The site on this target, a SPOR domain-containing protein from Nocardiaceae, poses a problem of mixed chemistry. Its strands expose arginines and acidic groups beside tyrosines and leucine, while a loop of small residues offers little but backbone. A binder has to cover the nonpolar patches without stranding the polar groups between them.

Target sequence: MTAPTRYQFLIDGEVSDRVKAAFPELSVAPTAGGYTSLYGPVADHSAMRSIMARLDSLGLTVAELRRLPD

Starting design, a 91-residue minibinder: SKLRVYVWIGIRDGIVPIQIIIEDKKGVKVINFAAPLKPPKKEKKKVIKTLKELIKLLKKLLPKLSKSQREYVKESIKKLEEVLKEVEKSN

Modelled complex:
């Protein structure tokens, strides 16, 4: 199995512990700039759609989406 | 077993937020710093010192990184050096 592509989602503002629990496949790192990084492996297109749907459902705004190096 | 380094350098009016994430088999370290481009006179030396320390840290990690990670971190170092130059130029 090849390693999945890793991504970083820069979310506007802070995320609560309950929001963190909605993304168990991702790590959370608040920034000094008023965003929060959600980052980690995204297995495929279906996983990406699931993450984006959860973000939408929770009312979170994605300011940046970046592919990370392997 | 694999060392990964991610660098995010943001852009805001007069402030450059910097996040460095260092992942290895032992865990994750996150460093956050917001660099004012025109810091108050009494804080300028501290901002320059911190930027130099971050650049030095990333350079120290380079030989431990894979080829793709190394190229990525070299570009991040270049961006931080540009930020440092801007701070050094400030009055």
């Amino acid at each position: 199995m090849t390693a999945p592509t890793r991504y970083q989602f820069l979310i506007d503002g802070e995320v609560s512990d309950r929001v963190k629990a909605a993304f168990p496949e991702l790590s959370v790192a608040p920034t000094a700039g008023g965003y929060t990084s959600l980052y980690g492996p995204v297995a495929d297109h279906s996983a990406m759609r699931s993450i984006m749907a959860r973000l939408d459902s929770l009312g979170l705004t994605v300011a940046e989406l970046r592919r990370l190096p392997d | 077993s694999k060392l990964r380094v991610y660098v995010w350098i943001g852009i805001r009016d007069g402030i450059v937020p910097i996040q460095i994430i260092i992942e290895d088999k032992k865990g994750v370290k996150v460093i956050n710093f917001a660099a004012p481009l025109k810091p108050p006179k009494k804080e300028k030396k501290k901002v320059i010192k911190t930027l130099k320390e971050l650049i030095k840290l990333l350079k120290k990690l380079l030989p431990k990184l894979s080829k793709s990670q190394r190229e990525y971190v070299k570009e991040s170092i270049k961006k931080l050096e540009e930020v440092l130059k801007e701070v050094e130029k400030s009055n």

All structures here are predicted, and every binding outcome is inferred from them rather than measured. Each mutant is compared with the working design, the best so far. Target residues are marked as such, and all others belong to the binder.

## Arg4 to Leu, Ala34 to Met

Predicted affinity for the mutant combining Arg4 to Leu and Ala34 to Met drops sharply. On the first strand, Arg4 lies against target Arg6 despite their like charges, and leucine keeps that contact without the repulsion. On the third strand, Met34 rests on target Ala32, which alanine only grazed. Ser68 replaces Gln69 in bonding to the backbone of target Asp70. These contacts do not explain the loss, and neither mutation is kept.

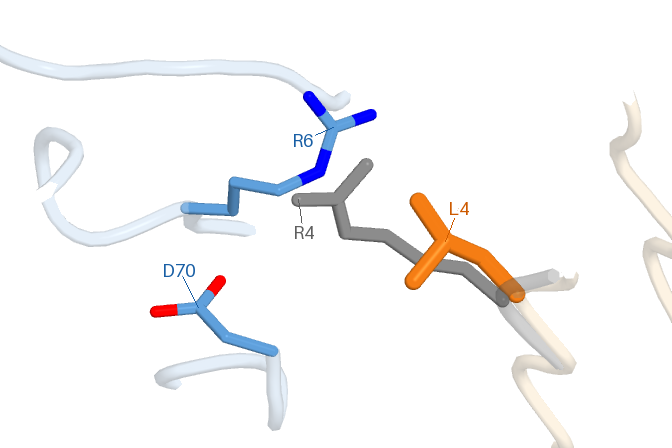
Arg4 to Leu near target Arg6 and Asp70, with the old side chain gray, the new one orange and target residues blue. Dashes in these pictures mark polar contacts in a single prediction; a bond that most other predictions lack is treated as absent in the text.

## Val7 to Leu, Glu23 to Arg

The computed outcome of Val7 to Leu with Glu23 to Arg is a large loss of binding. Val7 makes a backbone hydrogen bond to target Arg66, and Glu23, on the second strand, forms a salt bridge with target Arg6. The mutant cannot be placed reliably on the target. Reversing the charge beside an arginine is a plausible cause, though the mutations are not separated.

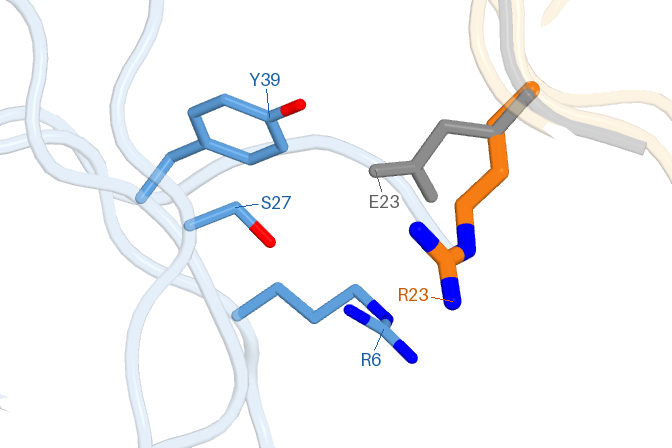
Glu23 to Arg, with target Arg6, Ser27 and Tyr39.

## Asn32 to Phe

The modelled effect of Asn32 to Phe on binding is a steep reduction. Asn32, on the third strand, hydrogen-bonds to the backbone of target Pro30 and leans on target Thr31. Phenylalanine cannot make that bond and lies against target Ala32 and Gly33 instead. Nearby Gln19 trades the backbone of target Ala29 for target Gln8, suggesting that the ring disturbs the fit along this loop.

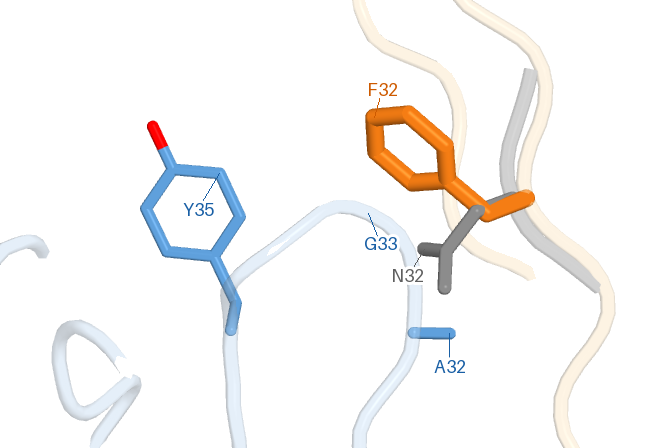
Asn32 to Phe near target Ala32, Gly33 and Tyr35, with the old binder laid onto the new pose.

## Ala34 to Lys

Ala34 to Lys is estimated to leave binding essentially unchanged. The longer side chain makes fuller contact with target Ala32, to no evident benefit, so alanine stays. This tolerance hints that losing Arg4 is the costly part of the first mutant, although lysine is an imperfect stand-in for methionine.

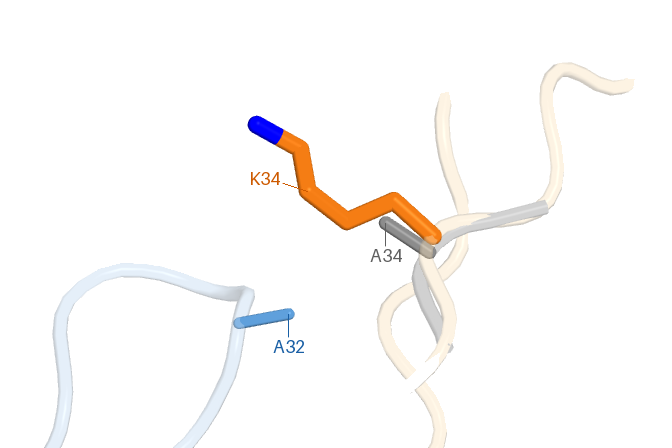
Ala34 to Lys beside target Ala32.

## Asn32 to Leu

For Asn32 to Leu, the prediction is that binding is down. Leucine is close to asparagine in size and touches target Pro30 and Thr31, but offers no hydrogen bond. Gln19 again turns to target Gln8, releasing target Ala29 and Ser37. Filling the space apparently cannot replace the amide.

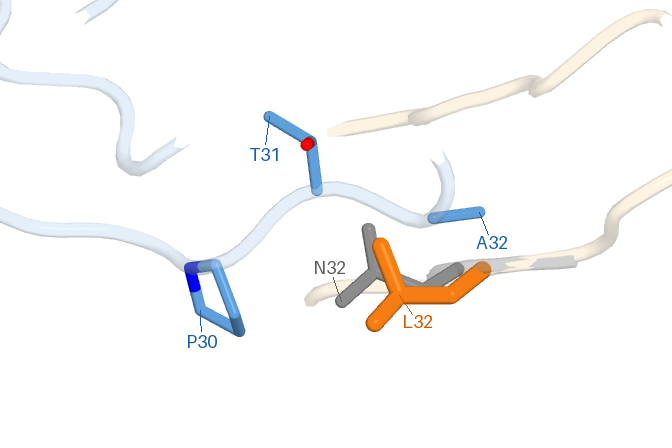
Asn32 to Leu, with target Pro30, Thr31 and Ala32.

## Gln19 to Ile, Ala34 to Met

With Gln19 to Ile and Ala34 to Met included, the binder is expected to fall far short of the working design. From the second strand, Gln19 hydrogen-bonds to target Ser37 and the backbone of target Ala29 and Pro30. An isoleucine side chain can do none of this, making it the likelier culprit, but the paired mutant yields no trustworthy complex to inspect.

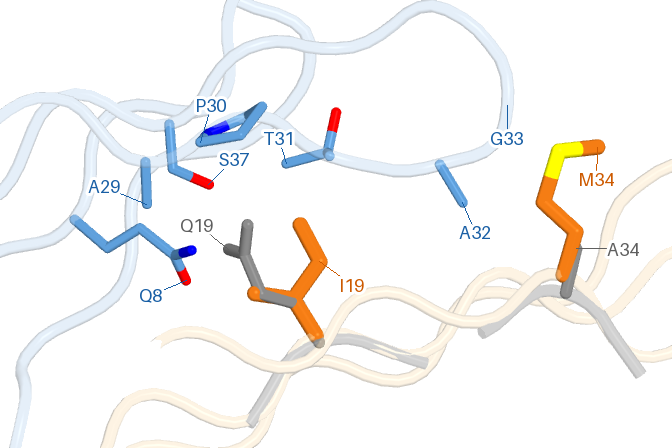
Gln19 to Ile and Ala34 to Met, with target Gln8, Ala29 through Gly33, and Ser37.

## Tyr6 to Trp, Gln19 to Arg

Predicted affinity for Tyr6 to Trp with Gln19 to Arg falls steeply. Tyr6, on the first strand, hydrogen-bonds to target Arg6 and nestles among target Tyr39, Leu68 and Pro69. Tryptophan may fit poorly there, while arginine at position 19 adds length and charge and cannot accept hydrogen bonds as glutamine does. The mutant's placement is uncertain, and either mutation could be responsible.

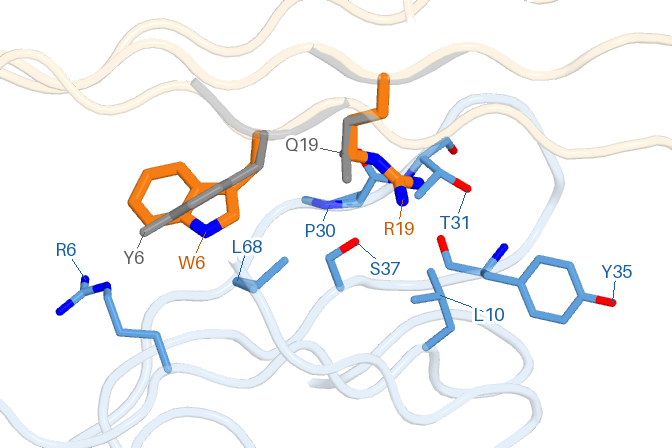
Tyr6 to Trp and Gln19 to Arg laid onto the earlier design's pose, with target residues including Arg6, Pro30, Ser37 and Leu68.

## Tyr72 to Phe

The computed outcome of Tyr72 to Phe is a gain in binding. Tyr72, on the second helix, hydrogen-bonds to target Arg66 and rests on target Pro69. Without the hydroxyl, the ring lies against both residues. That hydrogen bond may not have repaid the cost of taking the hydroxyl out of water. Phe72 enters the working design.

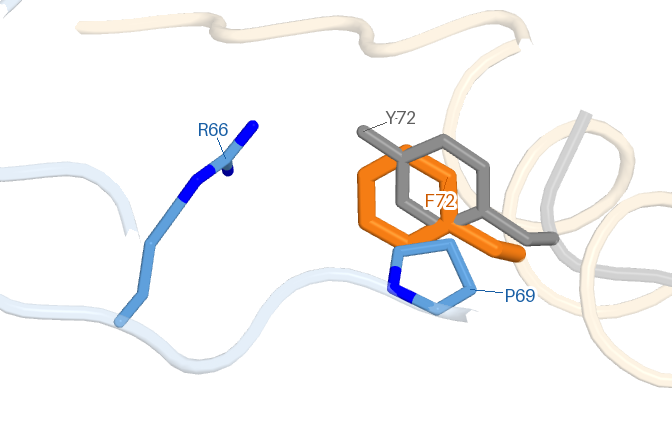
Tyr72 to Phe, with target Arg66 and Pro69.

## Pro17 to Ile

Judged against the working design, the modelled effect of Pro17 to Ile is an improvement in binding. Proline, on the second strand, touches only target Gly33, whereas isoleucine also reaches target Tyr35. Target Glu64 gains packing from Trp8 and a salt bridge from Arg12. Added nonpolar contact and isoleucine's preference for strands could both contribute. Ile17 is carried forward.

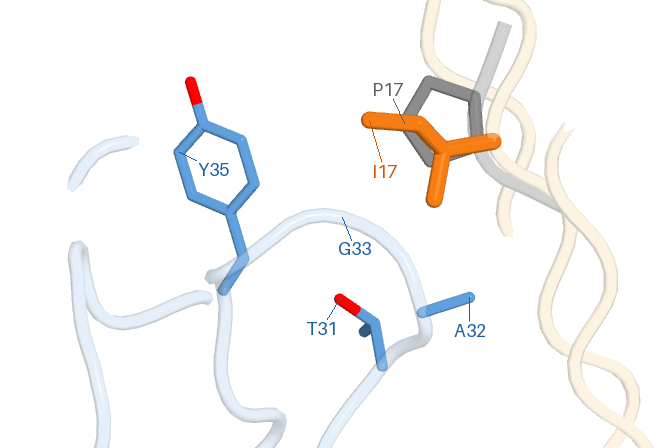
Pro17 to Ile, with target Thr31, Ala32, Gly33 and Tyr35.

## Arg4 to Glu, Ser68 to Phe

Arg4 to Glu with Ser68 to Phe is estimated to diminish binding greatly. Glu4 turns a like-charge pairing into a salt bridge with target Arg6, which looks favorable. On the second helix, Ser68 skims target Pro69 and Asp70, and phenylalanine brushes only the proline. The contacts leave the loss unexplained, but show that adding a salt bridge does not guarantee a better design.

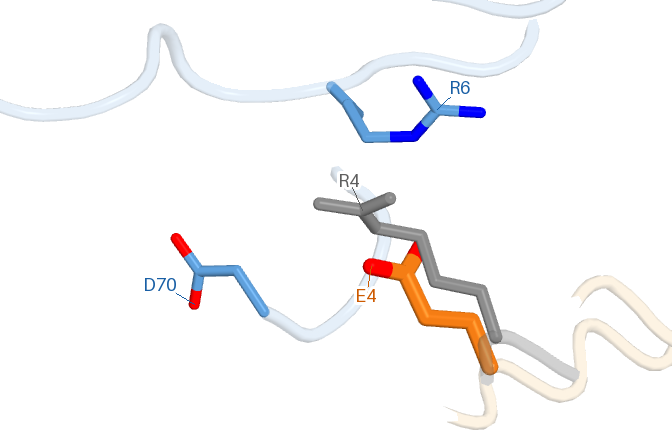
Arg4 to Glu, with target Arg6 and Asp70.

## Glu23 to Phe

For Glu23 to Phe, the prediction is that binding is far down. In the working design, Glu23 pairs with target Arg6 and hydrogen-bonds to target Tyr39. Phenylalanine merely lies against that tyrosine, while Arg4 loses its packing with target Arg6, and Tyr6 with target Tyr39. The carboxylate seems to organize this corner of the interface, consistent with the earlier arginine mutant.

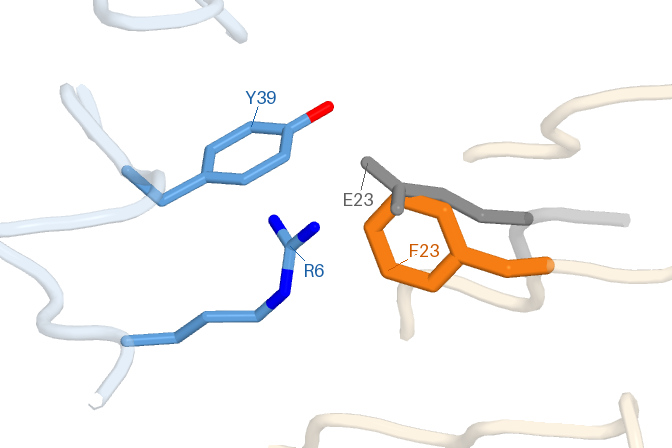
Glu23 to Phe, with target Arg6 and Tyr39.

## Asn32 to Asp

With Asn32 to Asp, the binder is expected to underperform the working design by a wide margin. Aspartate leaves target Pro30 and Thr31 for target Ala32, and Trp8 loses its packing against target Glu64. Although shaped like asparagine, aspartate cannot donate a side-chain hydrogen bond to a backbone carbonyl. Phenylalanine and leucine share that deficiency, so the donor is probably what matters.

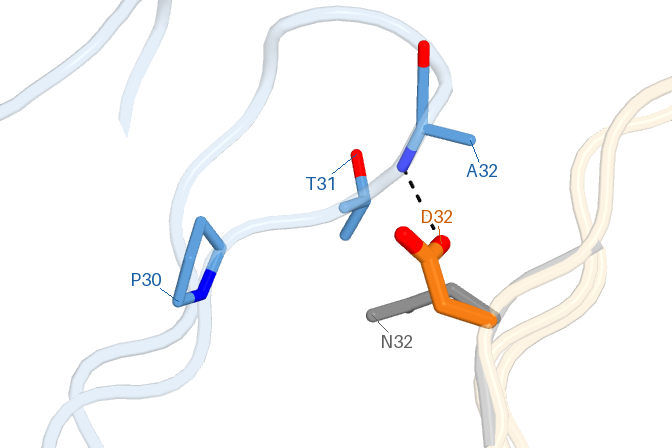
Asn32 to Asp, with target Pro30, Thr31 and Ala32.

## Phe72 to Asn

Predicted affinity for the Phe72 to Asn mutant stays about the same. In this comparison both side chains contact target Pro69, and Ser68 gains a hydrogen bond to the backbone of target Asp70. An aromatic ring therefore seems optional, and the earlier gain over tyrosine is unlikely to reflect a simple need for hydrophobicity. Phe72 remains.

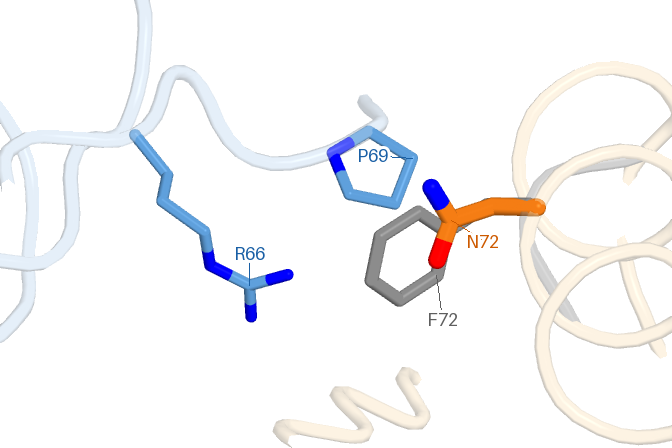
Phe72 to Asn, with target Arg66 and Pro69.

## Val7 to Pro, Ser76 to His

The computed outcome of Val7 to Pro with Ser76 to His is stronger binding. Proline preserves the backbone hydrogen bond to target Arg66, since its carbonyl can still accept one. On the second helix, Ser76 has no lasting target contact, but histidine bonds to that same arginine. Arg12 switches its salt bridge from target Glu64 to target Asp12, and Tyr6 and Trp8 give up some packing. The histidine bond or a stiffer backbone could account for the gain, and both mutations are kept.

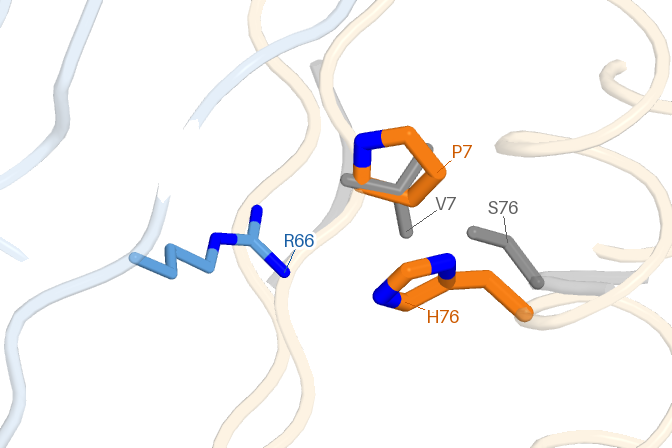
Val7 to Pro and Ser76 to His around target Arg66.

## Lys29 to Glu, Ser68 to Lys

The modelled effect of Lys29 to Glu with Ser68 to Lys on binding is neutral. Position 29, on the third strand, makes no consistent target contact with either charge, and Lys68 only grazes target Pro69. Both positions appear peripheral, and the working design is unchanged.

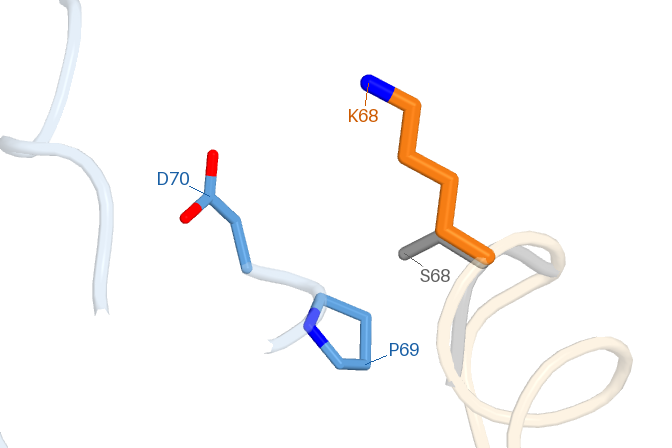
Ser68 to Lys, with target Pro69 and Asp70.

## Phe72 to Glu

Phe72 to Glu is estimated to weaken binding. Glutamate still touches target Pro69 and replaces the ring's packing against target Arg66 with a salt bridge, but His76 loses its bond to that arginine. Ser66 also takes over from Gln69 at the backbone of target Asp70. Since neutral asparagine is tolerated in an earlier background, the charge may be the problem, perhaps by competing with His76.

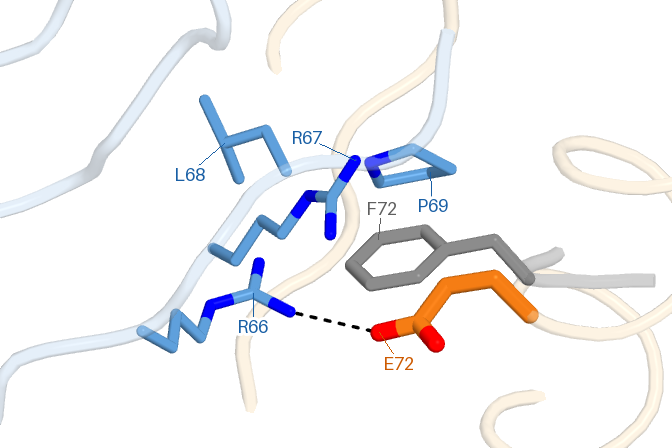
Phe72 to Glu, with target Arg66 through Pro69.

## Ile17 to Leu, Gln19 to Val

For Ile17 to Leu with Gln19 to Val, predicted binding is sharply down. Leucine retains target Gly33 and Tyr35 and adds target Ala32. Valine still touches target Thr31 but forfeits all of glutamine's hydrogen bonds, and Arg12 loses its salt bridge to target Asp12. Losing Gln19 is the likelier cause, though it is never changed alone.

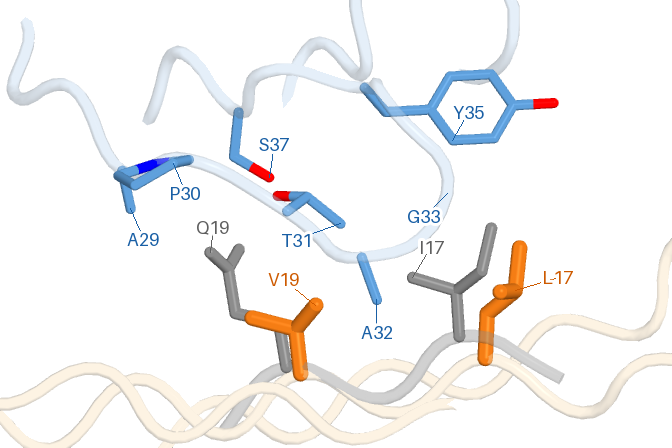
Gln19 to Val and Ile17 to Leu, with target Ala29 through Gly33, Tyr35 and Ser37.

## What the target asks of a binder

The best design overall carries Val7 to Pro, Pro17 to Ile, Tyr72 to Phe and Ser76 to His. Its interface is confidently modelled, and it is predicted to bind far better than the start.

Final sequence: SKLRVYPWIGIRDGIVIIQIIIEDKKGVKVINFAAPLKPPKKEKKKVIKTLKELIKLLKKLLPKLSKSQREFVKEHIKKLEEVLKEVEKSN

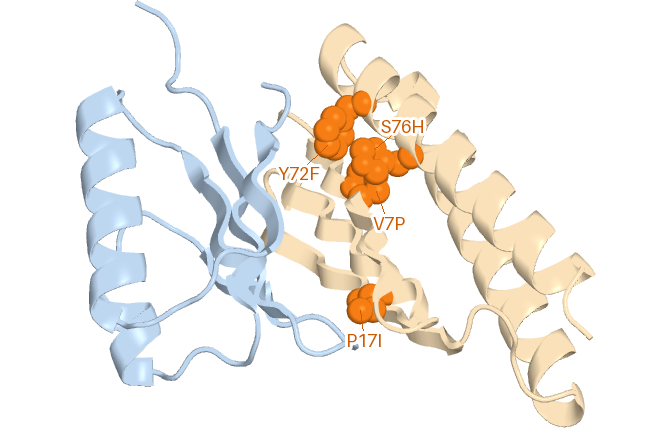
The final complex, with the target pale blue, the binder pale orange and side chains that differ from the start as orange spheres.

The predictions favor specific polar partners along the binder's strands: an amide donor at position 32 for the backbone of target Pro30, an acid at 23 for target Arg6 and, on evidence from paired mutations, glutamine at 19 for target Ser37 and the nearby backbone. Arg4 and Tyr6 are best retained, though neither is tested alone. Trp8, never varied, spans target Leu10, Thr31, Tyr35 and Arg66.

Around these, the predictions favor isoleucine at 17 against target Tyr35, an uncharged phenylalanine or asparagine at 72 against target Pro69, and Pro7 together with His76 at target Arg66. The changes tried at 29, 34 and 68 show no benefit. The main things to avoid are trading the hydrogen bonds at 19, 23 and 32 for nonpolar bulk, and adding an acid simply because a target arginine is within reach.